# Side-chain replacements in a minibinder for an IS200-like transposase domain

The target is a transposase IS200-like domain-containing protein from unclassified Gemmatimonadota. Its binding site consists almost entirely of loops, which present charged side chains, hydrophobic side chains and exposed backbone.

Target sequence: MPAHRIYIHLTWSTLARRPMIDVPTRAFLDEFFRRIAIQERVTIMALGFLRTHVHLLVRTAPRYDLPRLVQLLKGGSSYAASRQPANVLGLRWNREYSATSVSPRLLREPVTYIQSQSSRHPSEAIPP

Starting binder, 92 residues: DKIRVGVLEGGKMVKRTITGMEFYKIFKKQLEKARKKGEKATKKLLRALSYSVFSVYNYLKEKPTPENKEGLKALQEFIYSLTEKELEYIRQ

Co-folded model of the target and the binder:
Amino acid sequence: MPAHRIYIHLTWSTLARRPMIDVPTRAFLDEFFRRIAIQERVTIMALGFLRTHVHLLVRTAPRYDLPRLVQLLKGGSSYAASRQPANVLGLRWNREYSATSVSPRLLREPVTYIQSQSSRHPSEAIPP
Amino acid sequence: DKIRVGVLEGGKMVKRTITGMEFYKIFKKQLEKARKKGEKATKKLLRALSYSVFSVYNYLKEKPTPENKEGLKALQEFIYSLTEKELEYIRQ
Repeated sequence: MPAHRIYIHLTWSTLARRPMIDVPTRAFLDEFFRRIAIQERVTIMALGFLRTHVHLLVRTAPRYDLPRLVQLLKGGSSYAASRQPANVLGLRWNREYSATSVSPRLLREPVTYIQSQSSRHPSEAIPP
Repeated sequence: DKIRVGVLEGGKMVKRTITGMEFYKIFKKQLEKARKKGEKATKKLLRALSYSVFSVYNYLKEKPTPENKEGLKALQEFIYSLTEKELEYIRQ
């Protein structure tokens, strides 16, 4: 196999930036995204949540279809989370997302940034 | 057991520090009034209160004191009773 590896920082928000991600929703999303990553043979390098935002750093193969990953993560999770009986308000995402390539030699900075989202944005932090 | 949230008073959003049960009573009363005026008023109200509804719901779930559990039950049952279109207005 080729030794090529592509690192992408993905970011997206809840619809109209409503605080739709609470403690049980974060737990659901964490499990859901990790399951999709395994299915798609994509490695999660870092994953962080705020009430209104998701930050995800992934490693993919060079020929991996990134729009497919985003569709599976966002569309799949919105559908699955909204069908939970206790989730009467539902979960919806903004259509847009940000995707930025990351140098393999500079991975520490985006990983640290993602892991520190709650401390960087205390008003949007989800309780432990 | 109080949360600082926006509510409509006199056509303007104002911040109030209230319980979940107090928020539910305000929300129910205002929605019932808006329904009598028609769908345009209902849509305007629900979109204006959307952030507050999500915020109060999160708060009550995350701090499950006996008082907050009562407010959560009331608010959750009321949200369940909304029409599909009303829920859509909150979710946008």

All structures and binding outcomes here come from computation, not measurement. Each variant is ranked against the parent, meaning the best design so far, and every replacement is in the binder.

## 1. S50G

Would S50G leave the binder holding the target any differently from the parent?

Result: Yes, predicted binding is weaker. Ser50, in binder helix 2, hydrogen-bonds to and rests against target Arg18. Glycine has no side chain to do either, and the variant has no reliable modelled placement.

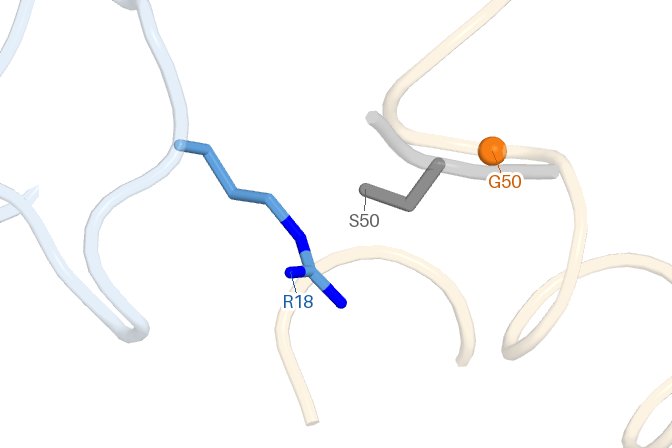
S50G on the parent's pose near target Arg18, with the old side chain gray, the new orange and target residues blue. Each close-up shows one of several predicted models, with close polar atoms joined by dashes; only those that persist from model to model count as bonds in the text.

## 2. R91I

How does R91I change binding?

Result: It erodes predicted binding. Arg91, in binder helix 4, hydrogen-bonds to the backbone of target Val88 and Leu89. Isoleucine's side chain cannot donate such bonds, a plausible cause, although the variant's pose is uncertain.

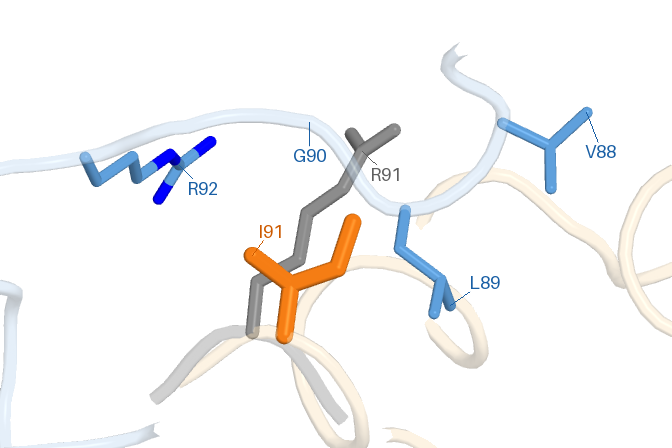
R91I on the parent's pose, beside target Val88, Leu89 and Arg92.

## 3. F54E

Is F54E enhancing, neutral or detrimental for affinity?

Result: Detrimental, as modelled. Phe54, in binder helix 2, lies against target Arg18, Pro19, Met20 and Leu89, spanning two loops. No dependable complex emerges with glutamate, whose charge probably suits this largely nonpolar patch poorly.

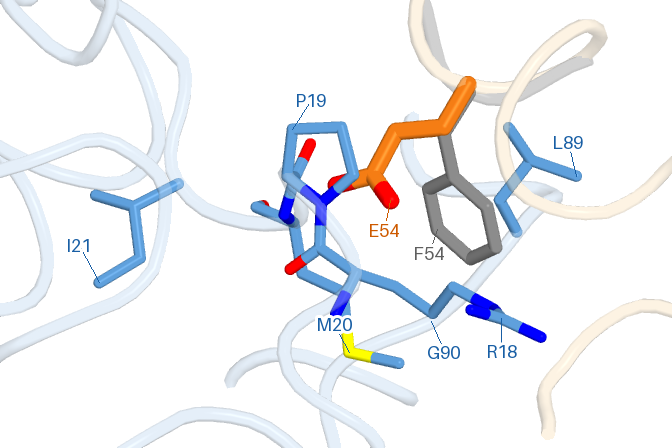
F54E on the parent's pose, among target Arg18, Pro19, Met20 and Leu89.

## 4. K61R

Would K61R make any difference to binding?

Result: Yes, predicted binding is far stronger. In binder helix 2, Arg61 keeps lysine's salt bridge to target Asp22, adds packing against target Pro24 and hydrogen-bonds to the backbone of target Ala86. Its broad guanidinium group seems able to engage both loops at once. Binder Tyr57 gains a bond to the target's Val88 backbone, while binder Arg91 loses one. This variant becomes the parent.

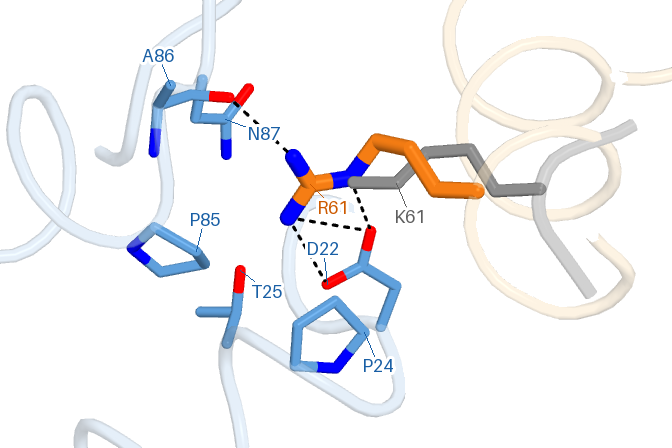
K61R with target Asp22, Pro24 and Ala86.

## 5. S50Y/Y51V/R61Y/Q92F

What does S50Y/Y51V/R61Y/Q92F do to binding?

Result: It sharply erodes predicted binding. Tyrosine cannot reproduce binder Arg61's salt bridge. The other replacements alter side chains that meet target Arg18 and Pro19 or, at the binder's tip, graze target Leu15. The pose is unresolved, and no single replacement can be blamed.

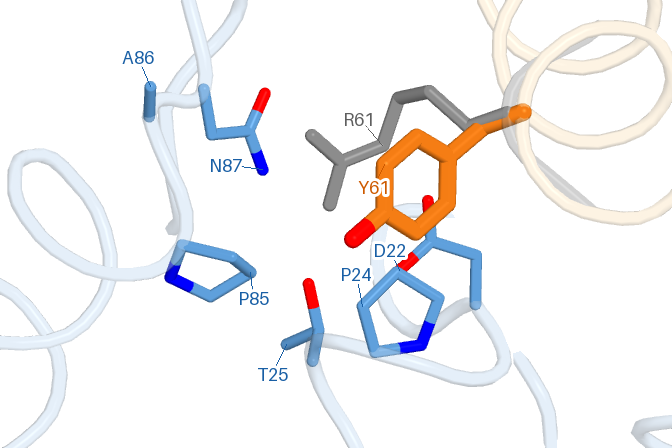
R61Y on the parent's pose, near target Asp22, Pro24 and Ala86.

## 6. S50G

How should S50G be classified in a parent carrying K61R?

Result: Strongly detrimental to predicted affinity. Binder Ser50 still hydrogen-bonds to target Arg18 in this parent, and removing it again leaves placement uncertain. The bond appears to matter in this setting.

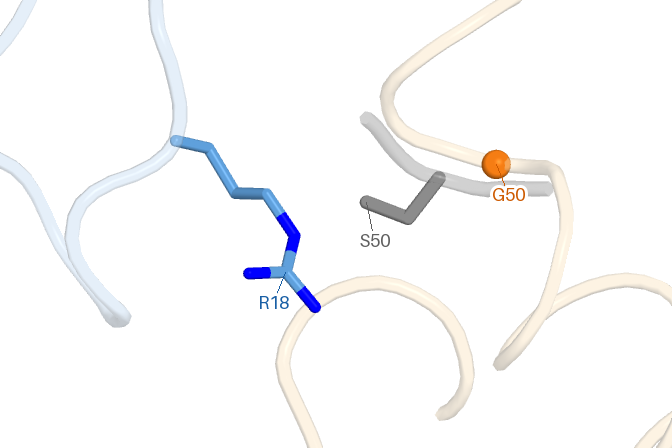
S50G on the parent's pose, beside target Arg18.

## 7. Y57L

Would Y57L alter the binder's hold on the target?

Result: Yes, the computed hold is weaker. Tyr57, in binder helix 2, contacts target Val88 and Leu89 and hydrogen-bonds to the Val88 backbone. Leucine, shorter and lacking a hydroxyl, keeps only the Leu89 contact. Binder Arg61 also loses its bond to target Ala86, and new packing by binder Ile90 apparently does not compensate.

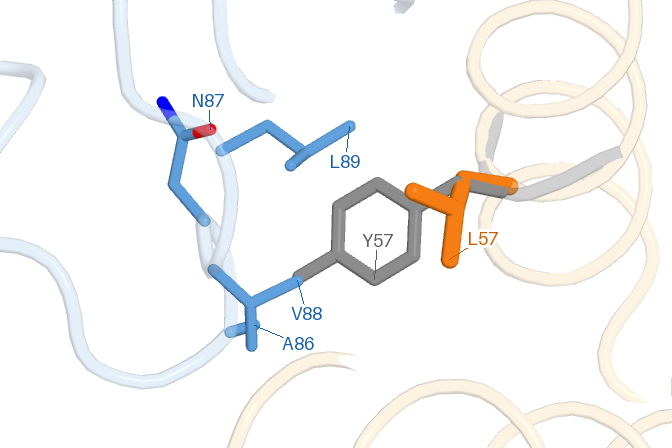
Y57L with target Ala86, Val88 and Leu89.

## 8. F54L

How does F54L affect binding?

Result: It greatly erodes predicted binding, leaving no trustworthy pose. Since leucine and glutamate both fall short, hydrophobicity alone seems insufficient. Bridging target Pro19 and Leu89 may take the breadth of an aromatic ring.

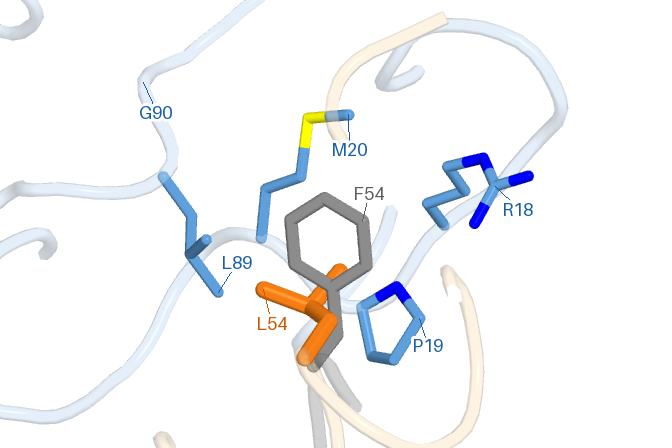
F54L among target Arg18, Pro19, Met20 and Leu89.

## 9. R61W

Is R61W enhancing, neutral or detrimental?

Result: Severely detrimental in the prediction, with no settled placement. Tryptophan is bulky and uncharged, so it cannot form the salt bridge to target Asp22 that lysine and arginine share. Positive charge probably matters here.

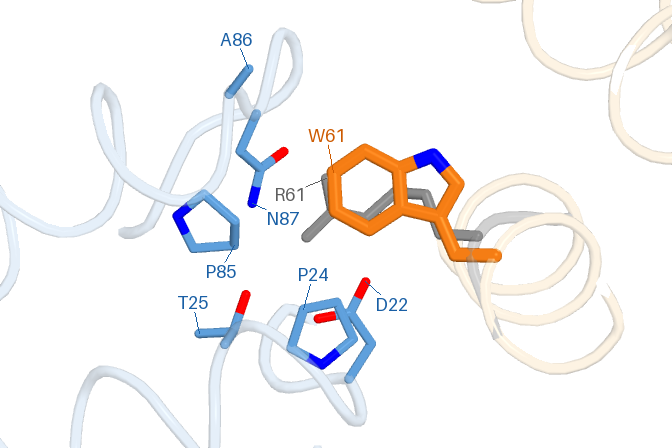
R61W on the parent's pose, near target Asp22, Pro24 and Ala86.

## 10. I90V

Would the I90V variant bind any differently from the parent?

Result: Yes, it is expected to bind more weakly. Ile90, in binder helix 4, only brushes target Leu89, as does the smaller valine. The contacts do not explain the difference.

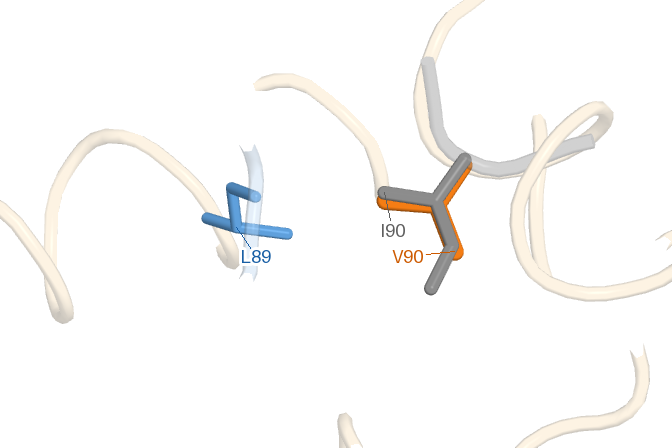
I90V beside target Leu89.

## 11. Y57V/N58W/R61T/R91Y

How does Y57V/N58W/R61T/R91Y change binding?

Result: It heavily erodes modelled binding. All four original side chains hydrogen-bond to target backbone, at Val88, Pro19, Ala86 and Leu89 respectively, and the charge facing target Asp22 also goes. The variant cannot be placed reliably, and the individual effects cannot be separated.

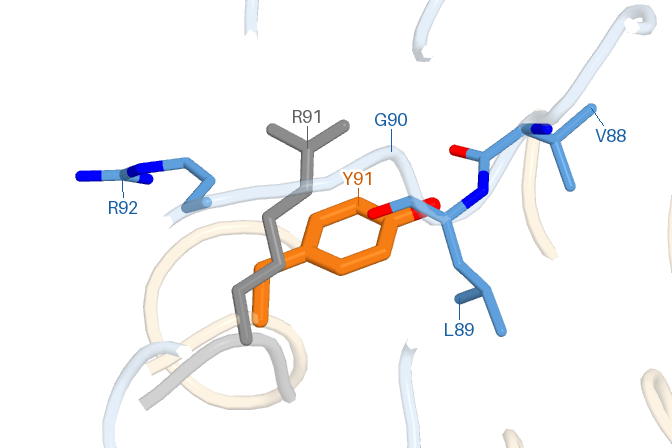
R91Y on the parent's pose, beside target Val88, Leu89 and Arg92.

## 12. Y80F

How should the effect of Y80F on affinity be classified?

Result: Strongly detrimental, as computed. Tyr80, in binder helix 3, leans on target Val88, whereas phenylalanine makes no lasting target contact. The hydroxyl may help position the ring, but the contacts hardly explain so large a drop.

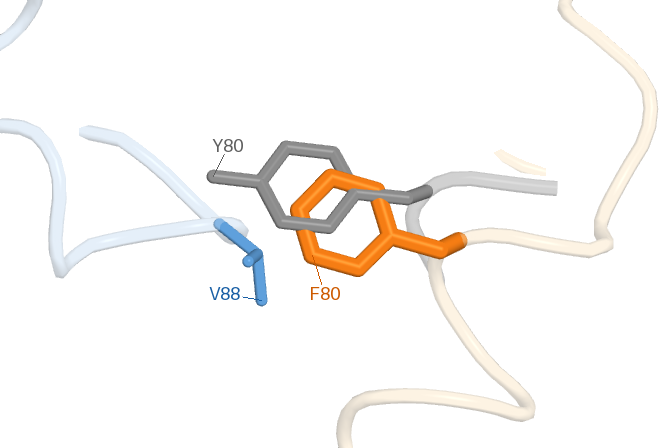
Y80F beside target Val88.

## 13. N58D

Would N58D shift binding strength?

Result: Yes, predicted binding is far weaker. Asn58, in binder helix 2, hydrogen-bonds to the backbone of target Pro19 and touches target Asp22. Aspartate lacks the donor amide and probably repels that acidic neighbour, though its pose is uncertain.

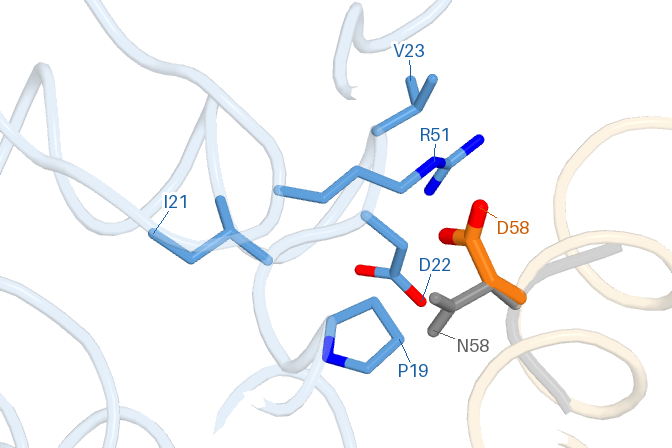
N58D on the parent's pose, near target Pro19, Asp22 and Arg51.

## 14. E88D

What does E88D do to binding?

Result: It leaves predicted binding about as it is. Glu88, in binder helix 4, forms a salt bridge with target Arg92 that the shorter aspartate does not maintain, while binder Arg61 gains contact with target Asn87. The bridge appears dispensable. The parent is kept.

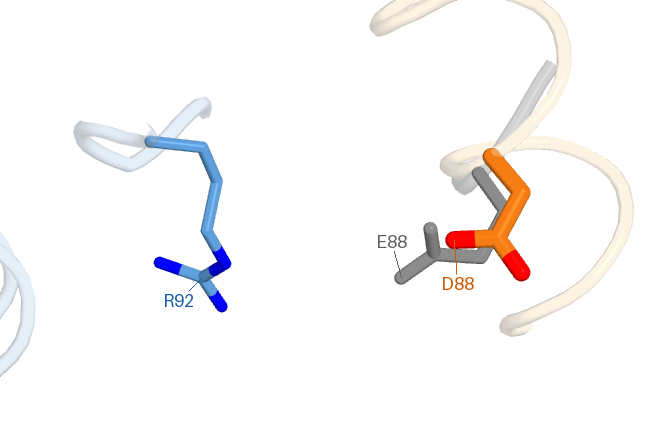
E88D beside target Arg92.

## 15. S50D/Y51Q/Q76L/I90K

Is S50D/Y51Q/Q76L/I90K enhancing, neutral or detrimental?

Result: Highly detrimental to computed affinity. In the parent, binder Ser50, Tyr51 and Gln76 meet target Arg18, Pro19 and Val88 respectively, and binder Ile90 grazes target Leu89. With chemistry altered across three helices and no credible pose, the cause remains open.

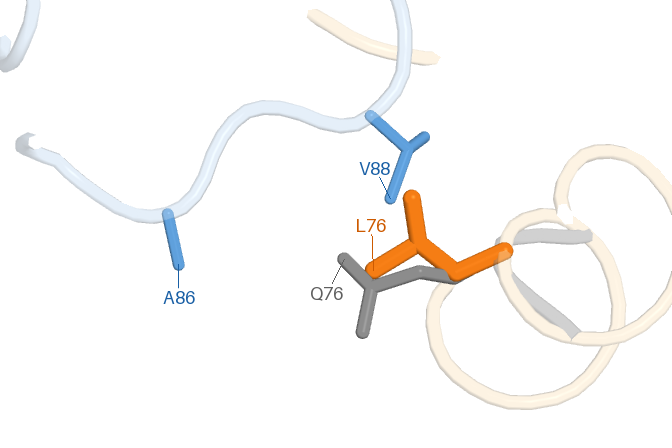
Q76L on the parent's pose, near target Ala86 and Val88.

## 16. Y80R

Would Y80R leave the binder binding any differently?

Result: Yes, predicted binding is stronger. Binder Arg80 preserves the packing against target Val88 and adds a hydrogen bond to the backbone of target Pro85. A long side chain tipped with donors seems well suited to this loop. Binder Gln76 and Arg91 gain bonds to the backbone of target Ala86 and Val88 respectively, while binder Glu88 loses its salt bridge. This variant becomes the parent.

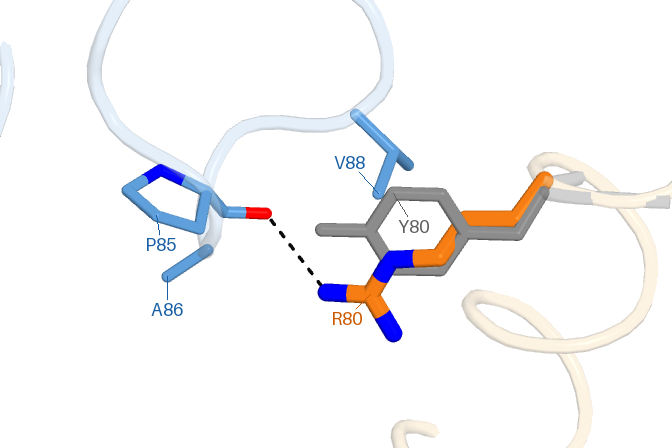
Y80R with target Pro85, Ala86 and Val88.

## 17. S50G/Y57L/K63N/L87K

How does S50G/Y57L/K63N/L87K change binding?

Result: It boosts predicted binding. Binder Gly50 and Leu57 give up their predecessors' hydrogen bonds and only skim the target, and binder loop position 63 makes no steady contact before or after. Lys87, in binder helix 4, gains packing against target Leu89 that leucine lacks. Target Arg18 now bonds to the backbone of binder Arg47 and Ile90.

S50G and Y57L each hurt alone in earlier parents, so their effects appear to depend on context, perhaps through these new contacts. No one replacement can be credited, and all four carry into the new parent.

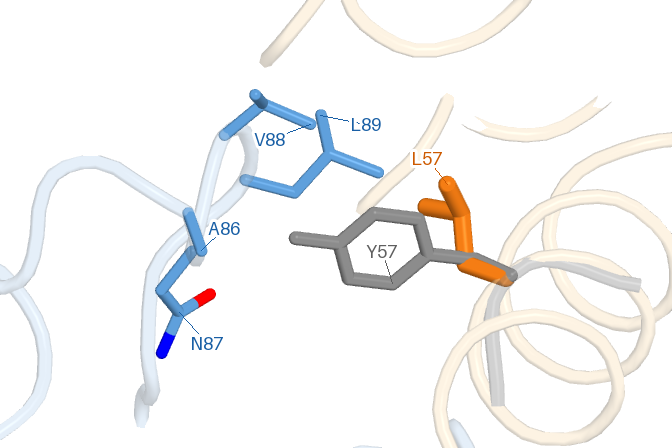
Y57L with target Ala86, Val88 and Leu89.

## 18. G50N/S55T/R80H/R91K

How should G50N/S55T/R80H/R91K be classified?

Result: Strongly detrimental to predicted affinity. Binder Asn50 and the backbone of binder Gln92 bond to target Arg18, which loses its backbone partners at binder positions 47, 90 and 91. Binder His80 still touches target Val88 but drops the bond to target Pro85. Binder Lys91 keeps a bond to target Leu89, and binder Thr55 loses a faint contact with target Pro19. The lost hydrogen bonds may contribute, but no replacement is tested alone.

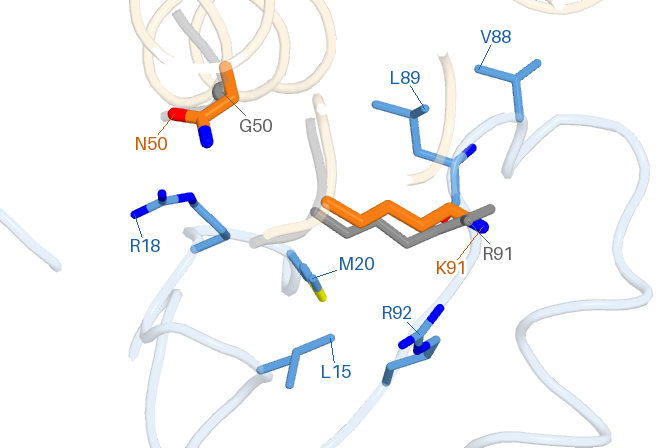
R91K and G50N with target Arg18, Leu89 and Arg92.

## The best design

Variant 17 is best overall and is predicted to bind far better than the start. It carries S50G/Y57L/K61R/K63N/Y80R/L87K.

Final sequence: DKIRVGVLEGGKMVKRTITGMEFYKIFKKQLEKARKKGEKATKKLLRALGYSVFSVLNYLRENPTPENKEGLKALQEFIRSLTEKEKEYIRQ

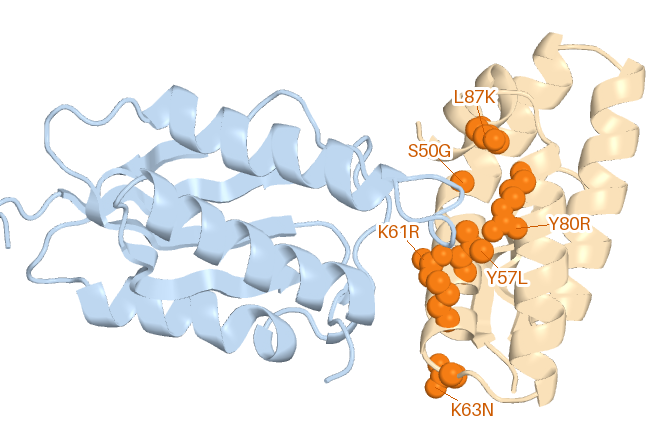
The final complex, with the target pale blue, the binder pale orange and side chains that differ from the start as orange spheres.

## What this target wants from a binder

The predictions favor a hydrophobic centre surrounded by hydrogen-bond donors that reach the target's loop backbone. At the centre, aromatic binder Phe54 spans target Pro19, Met20 and Leu89, while binder Ile79 and Ile90 also cover Leu89. Around it, binder Arg61 pairs with target Asp22, and binder Asn58, Arg80 and Arg91 bond to the backbone of target Pro19, Pro85 and Leu89 respectively.

On the binder, the predictions disfavor leucine or glutamate at 54, negative charge at 58, loss of positive charge at 61, phenylalanine at 80, valine at 90 and isoleucine at 91. Position 88 accepts either acidic side chain. Serine at 50 and tyrosine at 57 are favored over glycine and leucine when replaced singly, yet the best design has neither, so these positions should be judged together with their surroundings.